# Reviewing an antibody interface with a MoaD/ThiS family protein

This site on a MoaD/ThiS family protein from Desulfobulbus sp. poses a mixed chemical problem. Exposed phenylalanine, proline and isoleucine side chains lie near arginines, glutamates and open backbone. An antibody Fv must cover the nonpolar surface while compensating the polar groups that lose contact with water.

Target: MARIIIPFPFRKHTENRREVDIEGASLSQVIEGLVHRYPGLKTINDQPALLSVFINGRQVQGKTGEWDSVPLRSDDEVSLIIPIAGG

Starting Fv: VH: EVQLLESGGGVVQPGGSLRLSCAASGFDFSNSYMNWVRQAPGRGLEWVSAIFTRIDVIYYADSVKGRFTISRDNSKNTLYLQMNSLRAEDTAVYYCAKEDLFYTERPVPDIIDYWGQGTLVTVSS VL: DIVMTQSPLSLPVTPGEPASISCRSSQSLSKSSPTIFVDWYLQKPGQSPQLLIYLASNRASGVPDRFSGSGSGTDFTLKISRVEAEDVGVYYCMQSTQLPPTFGQGTRLEIK

Co-folded model of the target and the binder:
């Protein structure tokens, strides 16, 4: 189970929860599982560039198509961030 | 520096309406998580509503749902709270509050860290 | 809604002595991973609330190291190792694990 931190705009689709646990061995599997469990989040699959993804505090580099090669462990924390940084 | 200035408070009869404003400066208001939080006189804090100002994502406390409307005007850097069907229990100081991104070992959004000075709303006959 | 219950509600303290404030949630706020969405605010007399501790244990910018936070599950604690006169005010815990965010009822810290 990876723990996924849900950004504020998406929480209406995750039963008002800021965090959810999803099974998966890769980032792609966990995101697919997230959207399967919470269909209101289908925008993540359709427009993944809207999000920055962090695993244990480190930003995932590369294109979204590379998420199959990003391994996850059961203790991992995946933060989904809608970028609001200026500058 | 971040500044939040609430206005529009006053005395109103039960069933009346009031519109609160929060003038914002010192940050990118048009891409921000903004909140209203209230505090009844001599009482604790109660979250009221939140908005993501870039798009229409809005949440309300059950106690105000259907009666209050949060909104913004990004061209004026201003957050609003339209309060209708006011009740005595809505009497409070209303704070405008801003969330920010915090770093520890990772970015953490959605932490309320800046509060205005508040504006008093009194609902009495 | 998740209810946050603070104790004590009134806390008179002799300057220089430690203080401890408890906050209990109506359901567990911890998971197998360590991020805990509990924050602490201080409202000094005549002022707006200000962020003191975020994510249970991290001090906000400018907060002295005599303040510390801890806890997990349903039990969270704010500690002041040595109370100073400027620490007077009302302390609130808040959870943001689940909407709506909710505050404890507050703990008034006073100097005896």
């Amino acid at each position: 189970m990876a723990r996924i931190i849900i950004p504020f705009p998406f929480r209406k689709h995750t039963e008002n929860r800021r965090e959810v646990d999803i099974e998966g061995a890769s980032l792609s599997q966990v995101i697919e599982g997230l959207v399967h469990r919470y269909p209101g989040l289908k925008t993540i699959n359709d427009q993944p560039a809207l999000l920055s993804v962090f695993i244990n505090g480190r930003q995932v580099q590369g294109k979204t198509g590379e998420w199959d090669s990003v391994p996850l462990r059961s203790d991992d924390e995946v933060s989904l961030i809608i970028p609001i940084a200026g500058g | 520096e971040v500044q939040l200035l609430e206005s529009g408070g006053g005395v109103v009869q039960p069933g009346g309406s009031l519109r609160l404003s929060c003038a914002a400066s010192g940050f990118d208001f048009s891409n921000s998580y903004m909140n209203w939080v209230r505090q009844a006189p001599g009482r604790g804090l109660e979250w009221v509503s939140a908005i993501f100002t870039r798009i229409d994502v809005i949440y309300y406390a059950d106690s105000v749902k259907g009666r209050f409307t949060i909104s913004r005007d990004n061209s004026k850097n201003t957050l609003y709270l339209q309060m209708n069907s006011l009740r005595a229990e809505d009497t409070a100081v209303y704070y405008c509050a801003k969330e920010d991104l915090f770093y520890t070992e990772r970015p953490v959004p959605d932490i309320i860290d800046y509060w205005g000075q508040g504006t008093l709303v009194t609902v009495s006959s | 809604d998740i209810v946050m219950t603070q104790s004590p509600l009134s806390l008179p303290v002799t300057p220089g002595e430690p203080a401890s404030i408890s906050c209990r949630s109506s359901q567990s706020l911890s998971k197998s991973s360590p991020t805990i969405f509990v924050d602490w605010y201080l409202q000094k007399p005549g002022q707006s609330p200000q962020l003191l501790i975020y994510l249970a244990s991290n001090r906000a910018s400018g907060v002295p190291d005599r303040f510390s936070g801890s806890g997990s599950g349903t039990d969270f604690t704010l500690k002041i190792s040595r109370v100073e006169a400027e620490d007077v005010g009302v302390y609130y815990c808040m959870q943001s694990t689940q909407l709506p965010p909710t505050f404890g009822q507050g703990t008034r810290l006073e100097i005896k």

Every structure and binding verdict here comes from computation, not experiment. Numbering runs sequentially along each chain, and antibody residues are marked VH or VL. Each mutant is compared with the parent sequence, the best design up to that point.

## VH Tyr59His

VH Tyr59 in CDR-H2 lies against target Phe8 and Lys12 and hydrogen-bonds to the backbone of Phe8, Arg11 and Lys12. With histidine, the mutant scores far below the parent sequence and has no reliable bound model. The shorter side chain probably cannot reach the backbone groups that the tyrosine hydroxyl engages.

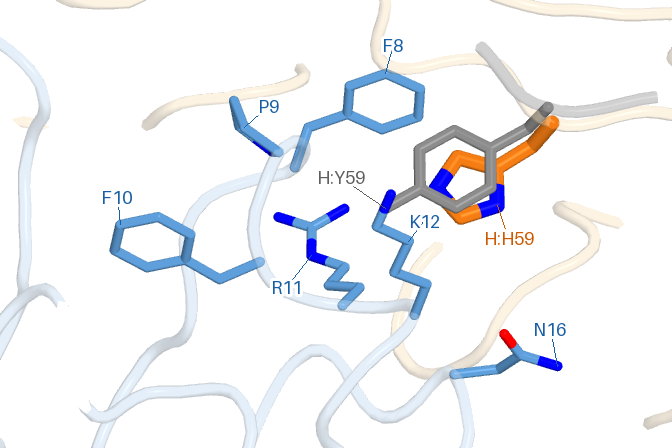
VH Tyr59His, with the old side chain gray, the new one orange, and target Phe8, Pro9, Phe10, Arg11, Lys12 and Asn16 blue. Throughout, dashed lines are the polar contacts of just the one model drawn; only those that persist from model to model count as bonds in the text.

## VH Phe52Gly

Glycine replaces a CDR-H2 ring that covers target Phe8, Pro9, Ile82 and Ile84. This mutant scores below the parent sequence. Its placement is uncertain, but removing the ring likely leaves the hydrophobic patch poorly covered.

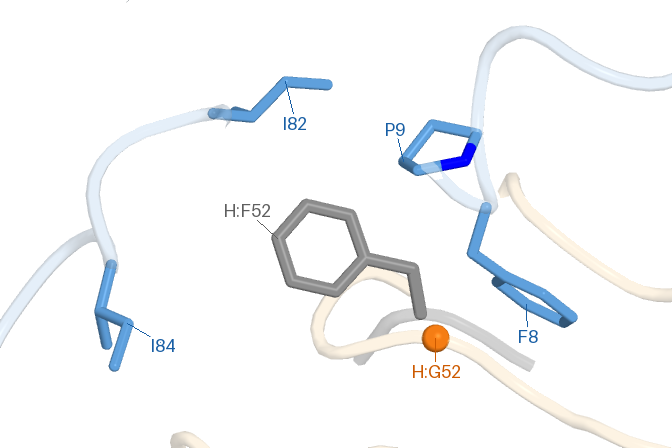
VH Phe52Gly beside target Phe8, Pro9, Ile82 and Ile84.

## VL Leu99Asp

In CDR-L3, VL Leu99 rests against target Arg11 and Asn16 and pairs its backbone with that of Asn16. Aspartate scores below leucine, with no dependable binding geometry. Even near an arginine, a short carboxylate seems a poor substitute for nonpolar packing.

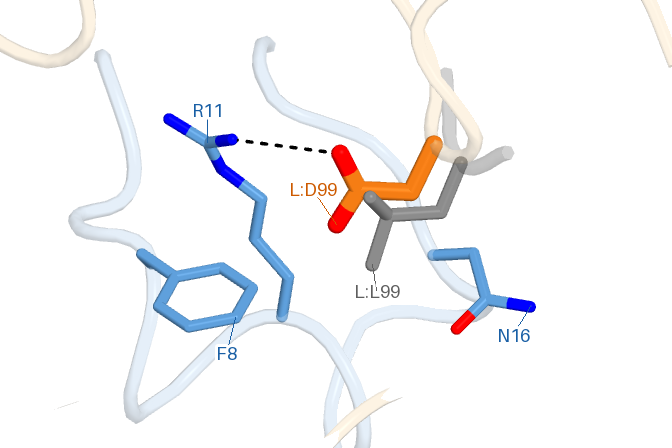
VL Leu99Asp beside target Phe8, Arg11 and Asn16.

## VH Ala50Asn/Phe52Glu

Both replacements fall in CDR-H2, where VH Ala50 touches target Phe8 and VH Phe52 spans the surrounding hydrophobic patch. Together they score far below the parent sequence, and the complex cannot be modelled with confidence. Burying polar groups against nonpolar surface is a plausible cost, though neither replacement can be blamed alone.

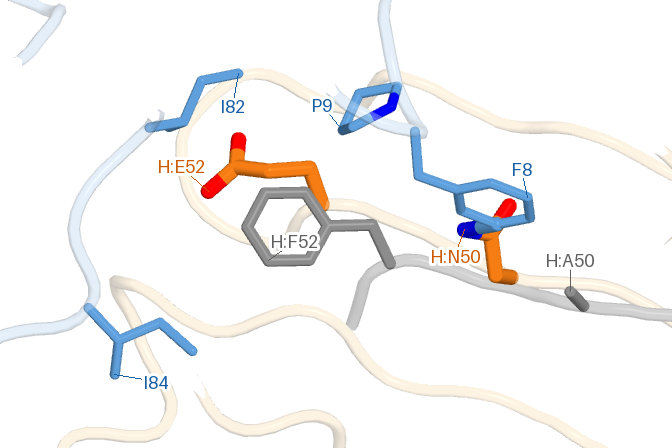
VH Ala50Asn/Phe52Glu with target Phe8, Pro9, Ile82 and Ile84.

## VL Ser96Tyr

The small VL Ser96 of CDR-L3 hydrogen-bonds to target Arg18. The tyrosine mutant scores below the parent sequence, which is still the starting design. No trustworthy pose emerges, but the ring may crowd the arginine and carry the hydroxyl out of position.

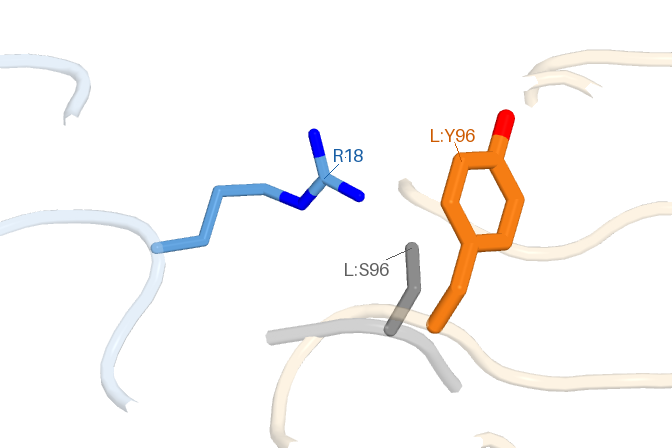
VL Ser96Tyr next to target Arg18.

## VH Phe52Tyr

This replacement adds a hydroxyl to the CDR-H2 ring over target Phe8, Pro9, Ile82 and Ile84. The mutant scores far above the parent sequence and takes its place.

The tyrosine keeps target Phe8, Pro9 and Ile82 but no longer reaches Ile84. Elsewhere, VL Ser33 gains a hydrogen bond to target Arg3, and VL Thr97 meets target Glu19. The new hydroxyl has no evident partner, so local contacts do not explain so large a gain; a subtle reseating of the Fv may contribute.

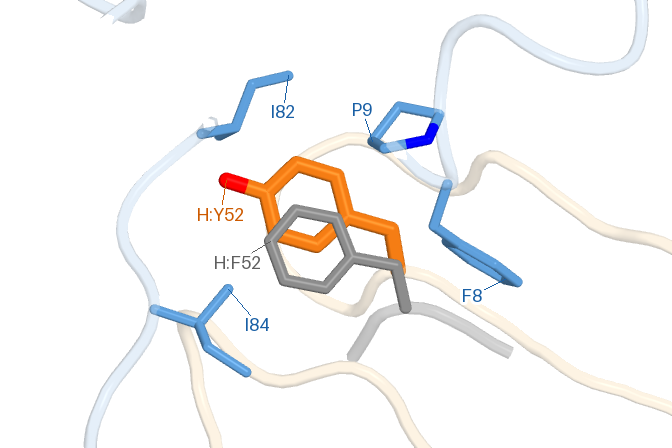
VH Phe52Tyr with target Phe8, Pro9, Ile82 and Ile84.

## VH Phe27Tyr

VH Phe27 in CDR-H1 only grazes target Gly86. Tyrosine scores about level with the parent sequence and is not kept. It brushes target Ala85 and Gly86, apparently too lightly for the hydroxyl to matter.

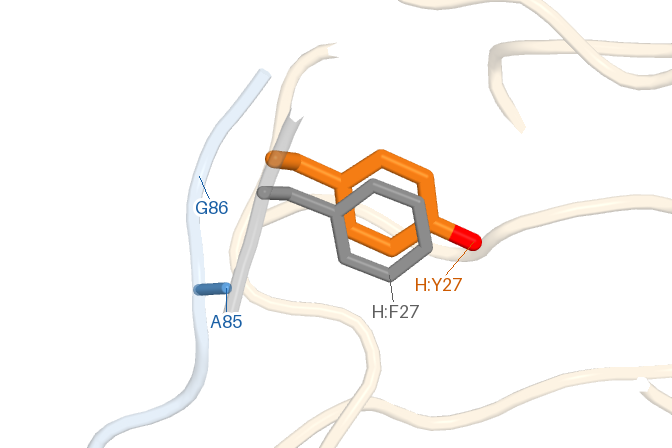
VH Phe27Tyr near target Ala85 and Gly86.

## VH Pro107Val

Valine replaces a CDR-H3 proline that sits against target Phe54. Scoring above the parent sequence, this mutant is carried forward.

VH Val107 contacts target Ile5 and Glu77, while VH Tyr103 takes over at Phe54. VH Arg106 trades packing against target Gly57 for a backbone hydrogen bond to it, and VH Phe27 reaches target Ala85. VL Thr35 loses its backbone hydrogen bond to target Arg3, and VL Thr97 leaves Glu19. Lifting proline's backbone constraint probably lets the loop settle into a better fit.

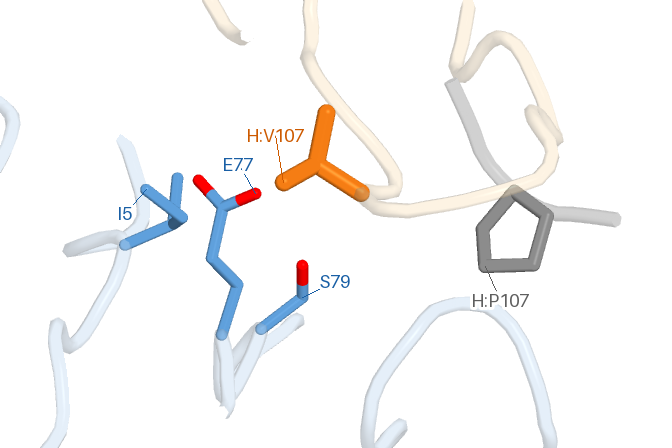
VH Pro107Val with target Ile5, Glu77 and Ser79, the earlier binder superimposed on the mutant's pose.

## VH Tyr52Phe/Arg106Lys

VH Tyr52 covers target Phe8, Pro9 and Ile82. VH Arg106 in CDR-H3 forms a salt bridge with target Glu77 and hydrogen-bonds to Asn56 and the backbones of Gly57 and Asp75. With phenylalanine and lysine at these positions, the mutant scores far below the parent sequence and lacks a credible pose.

Reversing the earlier tyrosine gain could account for much of this. Lysine may also fail to reproduce arginine's spread of hydrogen bonds, but its effect is not isolated.

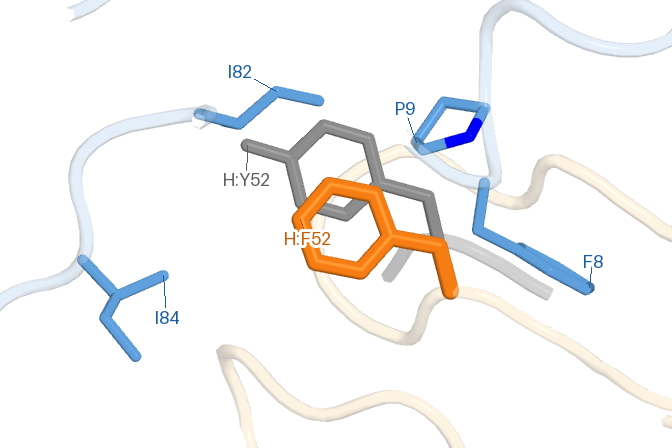
The VH Tyr52Phe replacement with target Phe8, Pro9, Ile82 and Ile84.

## VL Thr97Ser

VL Thr97 in CDR-L3 holds target Arg18 through a hydrogen bond between their backbones. Serine scores much the same, so threonine stays. The backbone bond survives and serine adds a hydrogen bond to target Glu19, perhaps offset by VL Ser33 losing its bond to target Arg3.

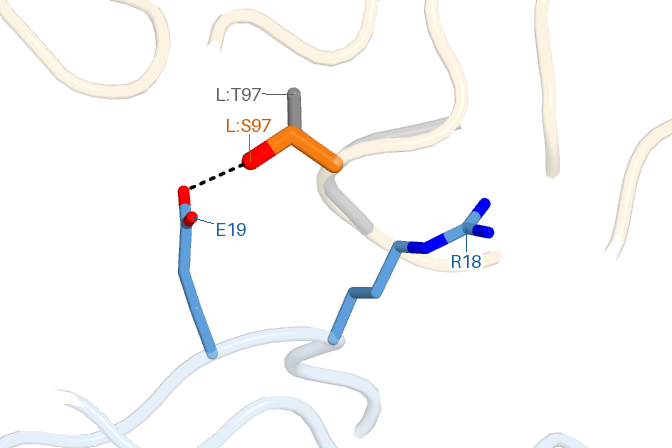
VL Thr97Ser beside target Arg18 and Glu19.

## VH Tyr33Trp

From CDR-H1, VH Tyr33 presses against target Phe8, Pro9 and Ile84 and hydrogen-bonds to the Ile82 backbone. Tryptophan scores far below the parent sequence, leaving the bound arrangement unresolved. The larger indole, which also lacks the hydroxyl, probably does not fit this space.

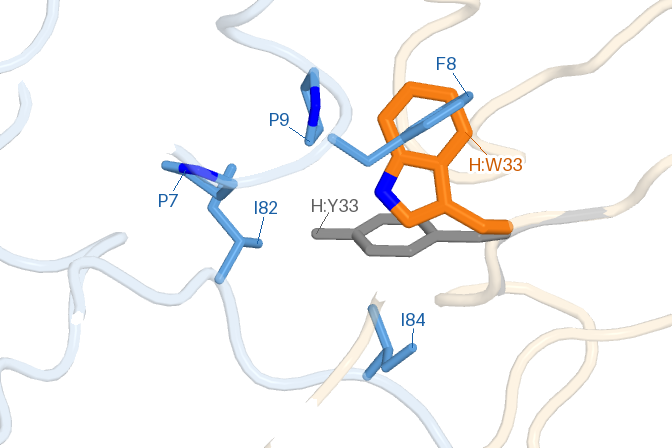
VH Tyr33Trp, overlaid on the parent's pose, with target Pro7, Phe8, Pro9, Ile82 and Ile84.

## VL Leu99Met

In the current parent sequence, VL Leu99 contacts target Asn16 through packing and a backbone hydrogen bond. Methionine scores on a par with it and is not adopted. It preserves those contacts and also touches target Arg11, suggesting that another sizeable nonpolar side chain can do leucine's job.

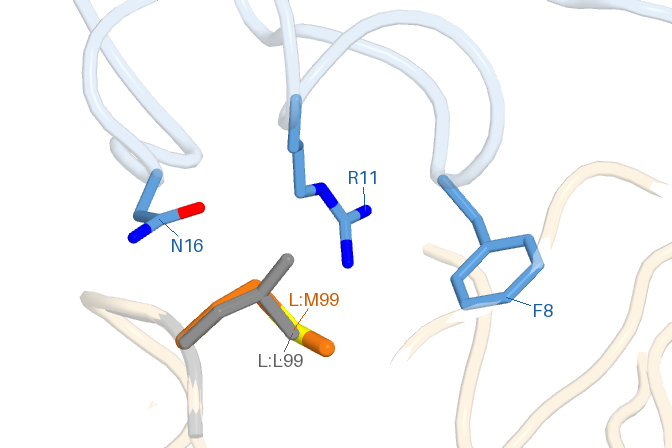
VL Leu99Met with target Phe8, Arg11 and Asn16.

## VH Asp28Thr

VH Asp28 of CDR-H1 makes only glancing contact with target Ala85. The threonine mutant scores about even with the parent sequence, which stands. Its contact is just as faint, so the charge here seems to matter little.

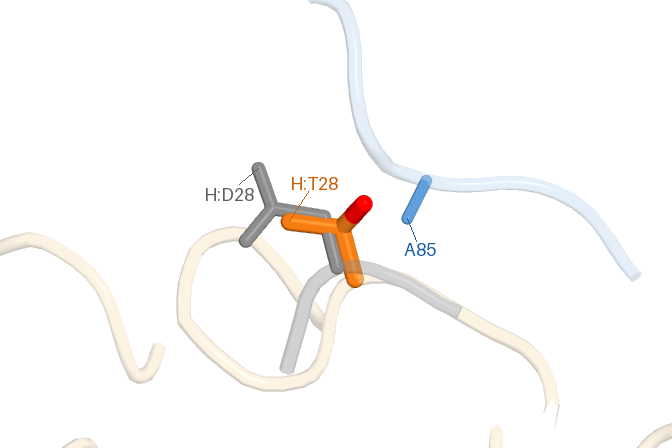
VH Asp28Thr near target Ala85.

## VH Glu105Lys

This replacement reverses the charge of a CDR-H3 residue that skims target Asn56 and Gly57. The mutant scores neither clearly above nor below the parent sequence and is set aside. Lysine stays equally peripheral, which likely explains the tolerance.

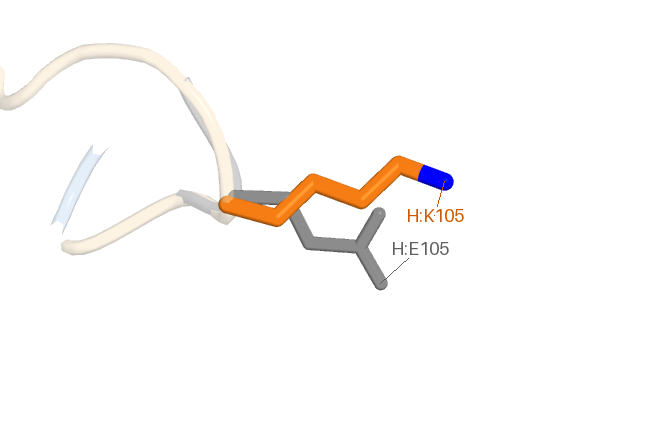
VH Glu105Lys, with no target residue close enough to be drawn.

## VH Asp110Glu/VL Gln98Leu

VH Asp110 in CDR-H3 forms salt bridges with target Arg11 and Arg18, and its backbone hydrogen-bonds to Arg18. VL Gln98 in CDR-L3 leans on target Asn16. The mutant carrying glutamate and leucine scores above the parent sequence and succeeds it.

VH Glu110 retains the aspartate's interactions and adds a hydrogen bond to the target Phe8 backbone. VL Leu98 covers target Asn16 and Arg17, and VL Leu99 regains Arg11. Meanwhile, VH Tyr33 loses its hydrogen bond to target Ile82, and VH Phe27 and VH Tyr114 lose packing with target Ala85 and Gly87, respectively. The acid's longer reach, the leucine's broader packing or both may explain the gain.

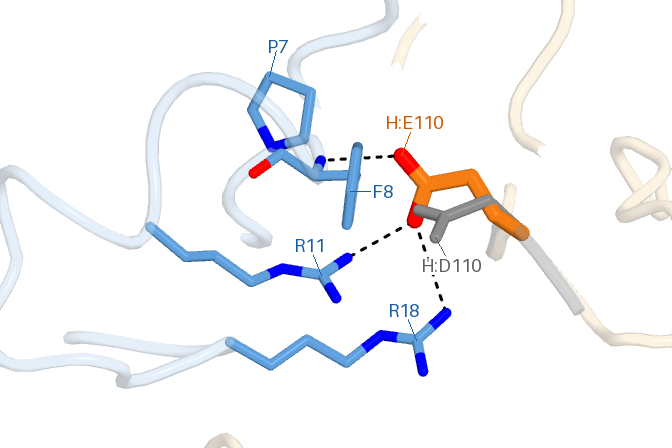
The VH Asp110Glu replacement with target Pro7, Phe8, Arg11 and Arg18.

## VH Glu110Gln

Glutamine keeps the size but removes the charge of VH Glu110, which engages target Arg11, Arg18 and the Phe8 backbone. The result scores far below the parent sequence.

Only the residue's backbone hydrogen bond to target Arg18 remains. At the target's tail, VH Val2 and VH Asp100 lose their contacts with Gly87 and VH Lys98 its bond to Ala85, although VH Asp28 now touches Ala85. Since both acids form the salt bridges and the amide does not, negative charge appears to be the key property.

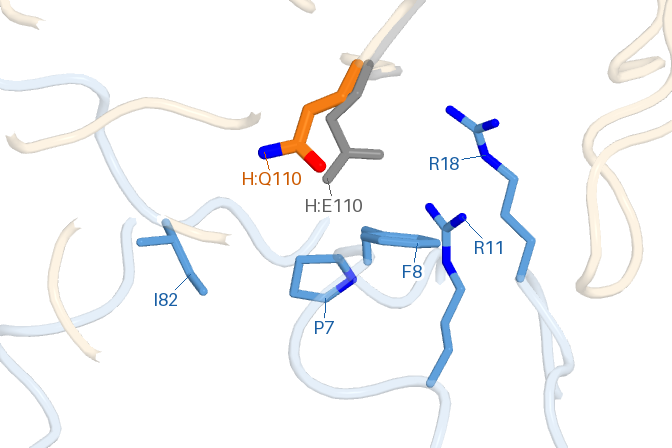
VH Glu110Gln with target Pro7, Phe8, Arg11, Arg18 and Ile82.

## VL Leu99Ser

Serine shortens the CDR-L3 residue that lies along target Arg11 and Asn16 and bonds to the Asn16 backbone. This mutant scores far below the parent sequence and cannot be placed reliably. Taken with aspartate and methionine, it suggests that the position needs nonpolar bulk.

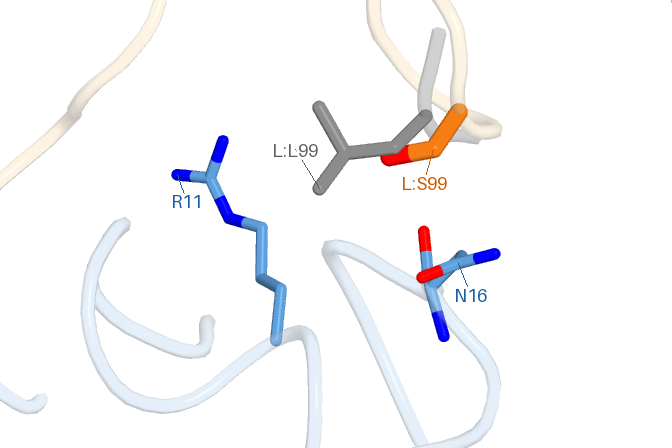
VL Leu99Ser, overlaid on the parent's pose, with target Arg11 and Asn16.

## VH Phe52Tyr/Pro107Val/Asp110Glu with VL Gln98Leu

The best design overall combines these replacements. It scores far above the starting Fv, and its interface is predicted with confidence.

Final Fv: VH: EVQLLESGGGVVQPGGSLRLSCAASGFDFSNSYMNWVRQAPGRGLEWVSAIYTRIDVIYYADSVKGRFTISRDNSKNTLYLQMNSLRAEDTAVYYCAKEDLFYTERVVPEIIDYWGQGTLVTVSS VL: DIVMTQSPLSLPVTPGEPASISCRSSQSLSKSSPTIFVDWYLQKPGQSPQLLIYLASNRASGVPDRFSGSGSGTDFTLKISRVEAEDVGVYYCMQSTLLPPTFGQGTRLEIK

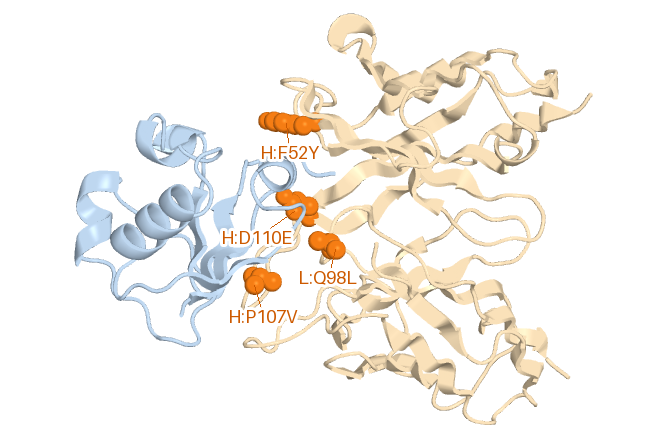
The whole final complex, with the target pale blue, the binder pale orange and the side chains that differ from the start as orange spheres.

## What the predictions favor

Over target Phe8, Pro9, Ile82 and Ile84, the predictions favor closely fitted aromatics: tyrosines at VH 33 and VH 52, with VH Tyr59 bonding to the adjoining helix backbone. Aromatic character alone is not enough, since tryptophan at VH 33, phenylalanine at VH 52 and histidine at VH 59 all score far below tyrosine. Stripping the VH 52 ring, or making VH 50 and VH 52 polar together, is also disfavored.

Around target Arg11, Asn16 and Arg18, predicted binding relies on an acid at VH 110 and on leucine or methionine at VL 99. The best combination seen pairs VH Glu110 with VL Leu98 and keeps the small VL Ser96. The choices to avoid are a neutral amide at VH 110, a short polar residue at VL 99 and a bulky ring at VL 96.

Near target Ile5, Phe54 and Glu77, the models prefer valine to proline at VH 107. VH Arg106 is worth retaining for its polar network, though it is never tested alone. The replacements tried at VH 27, VH 28 and VH 105 on the rim, and at the backbone-bonded VL 97, make little predicted difference.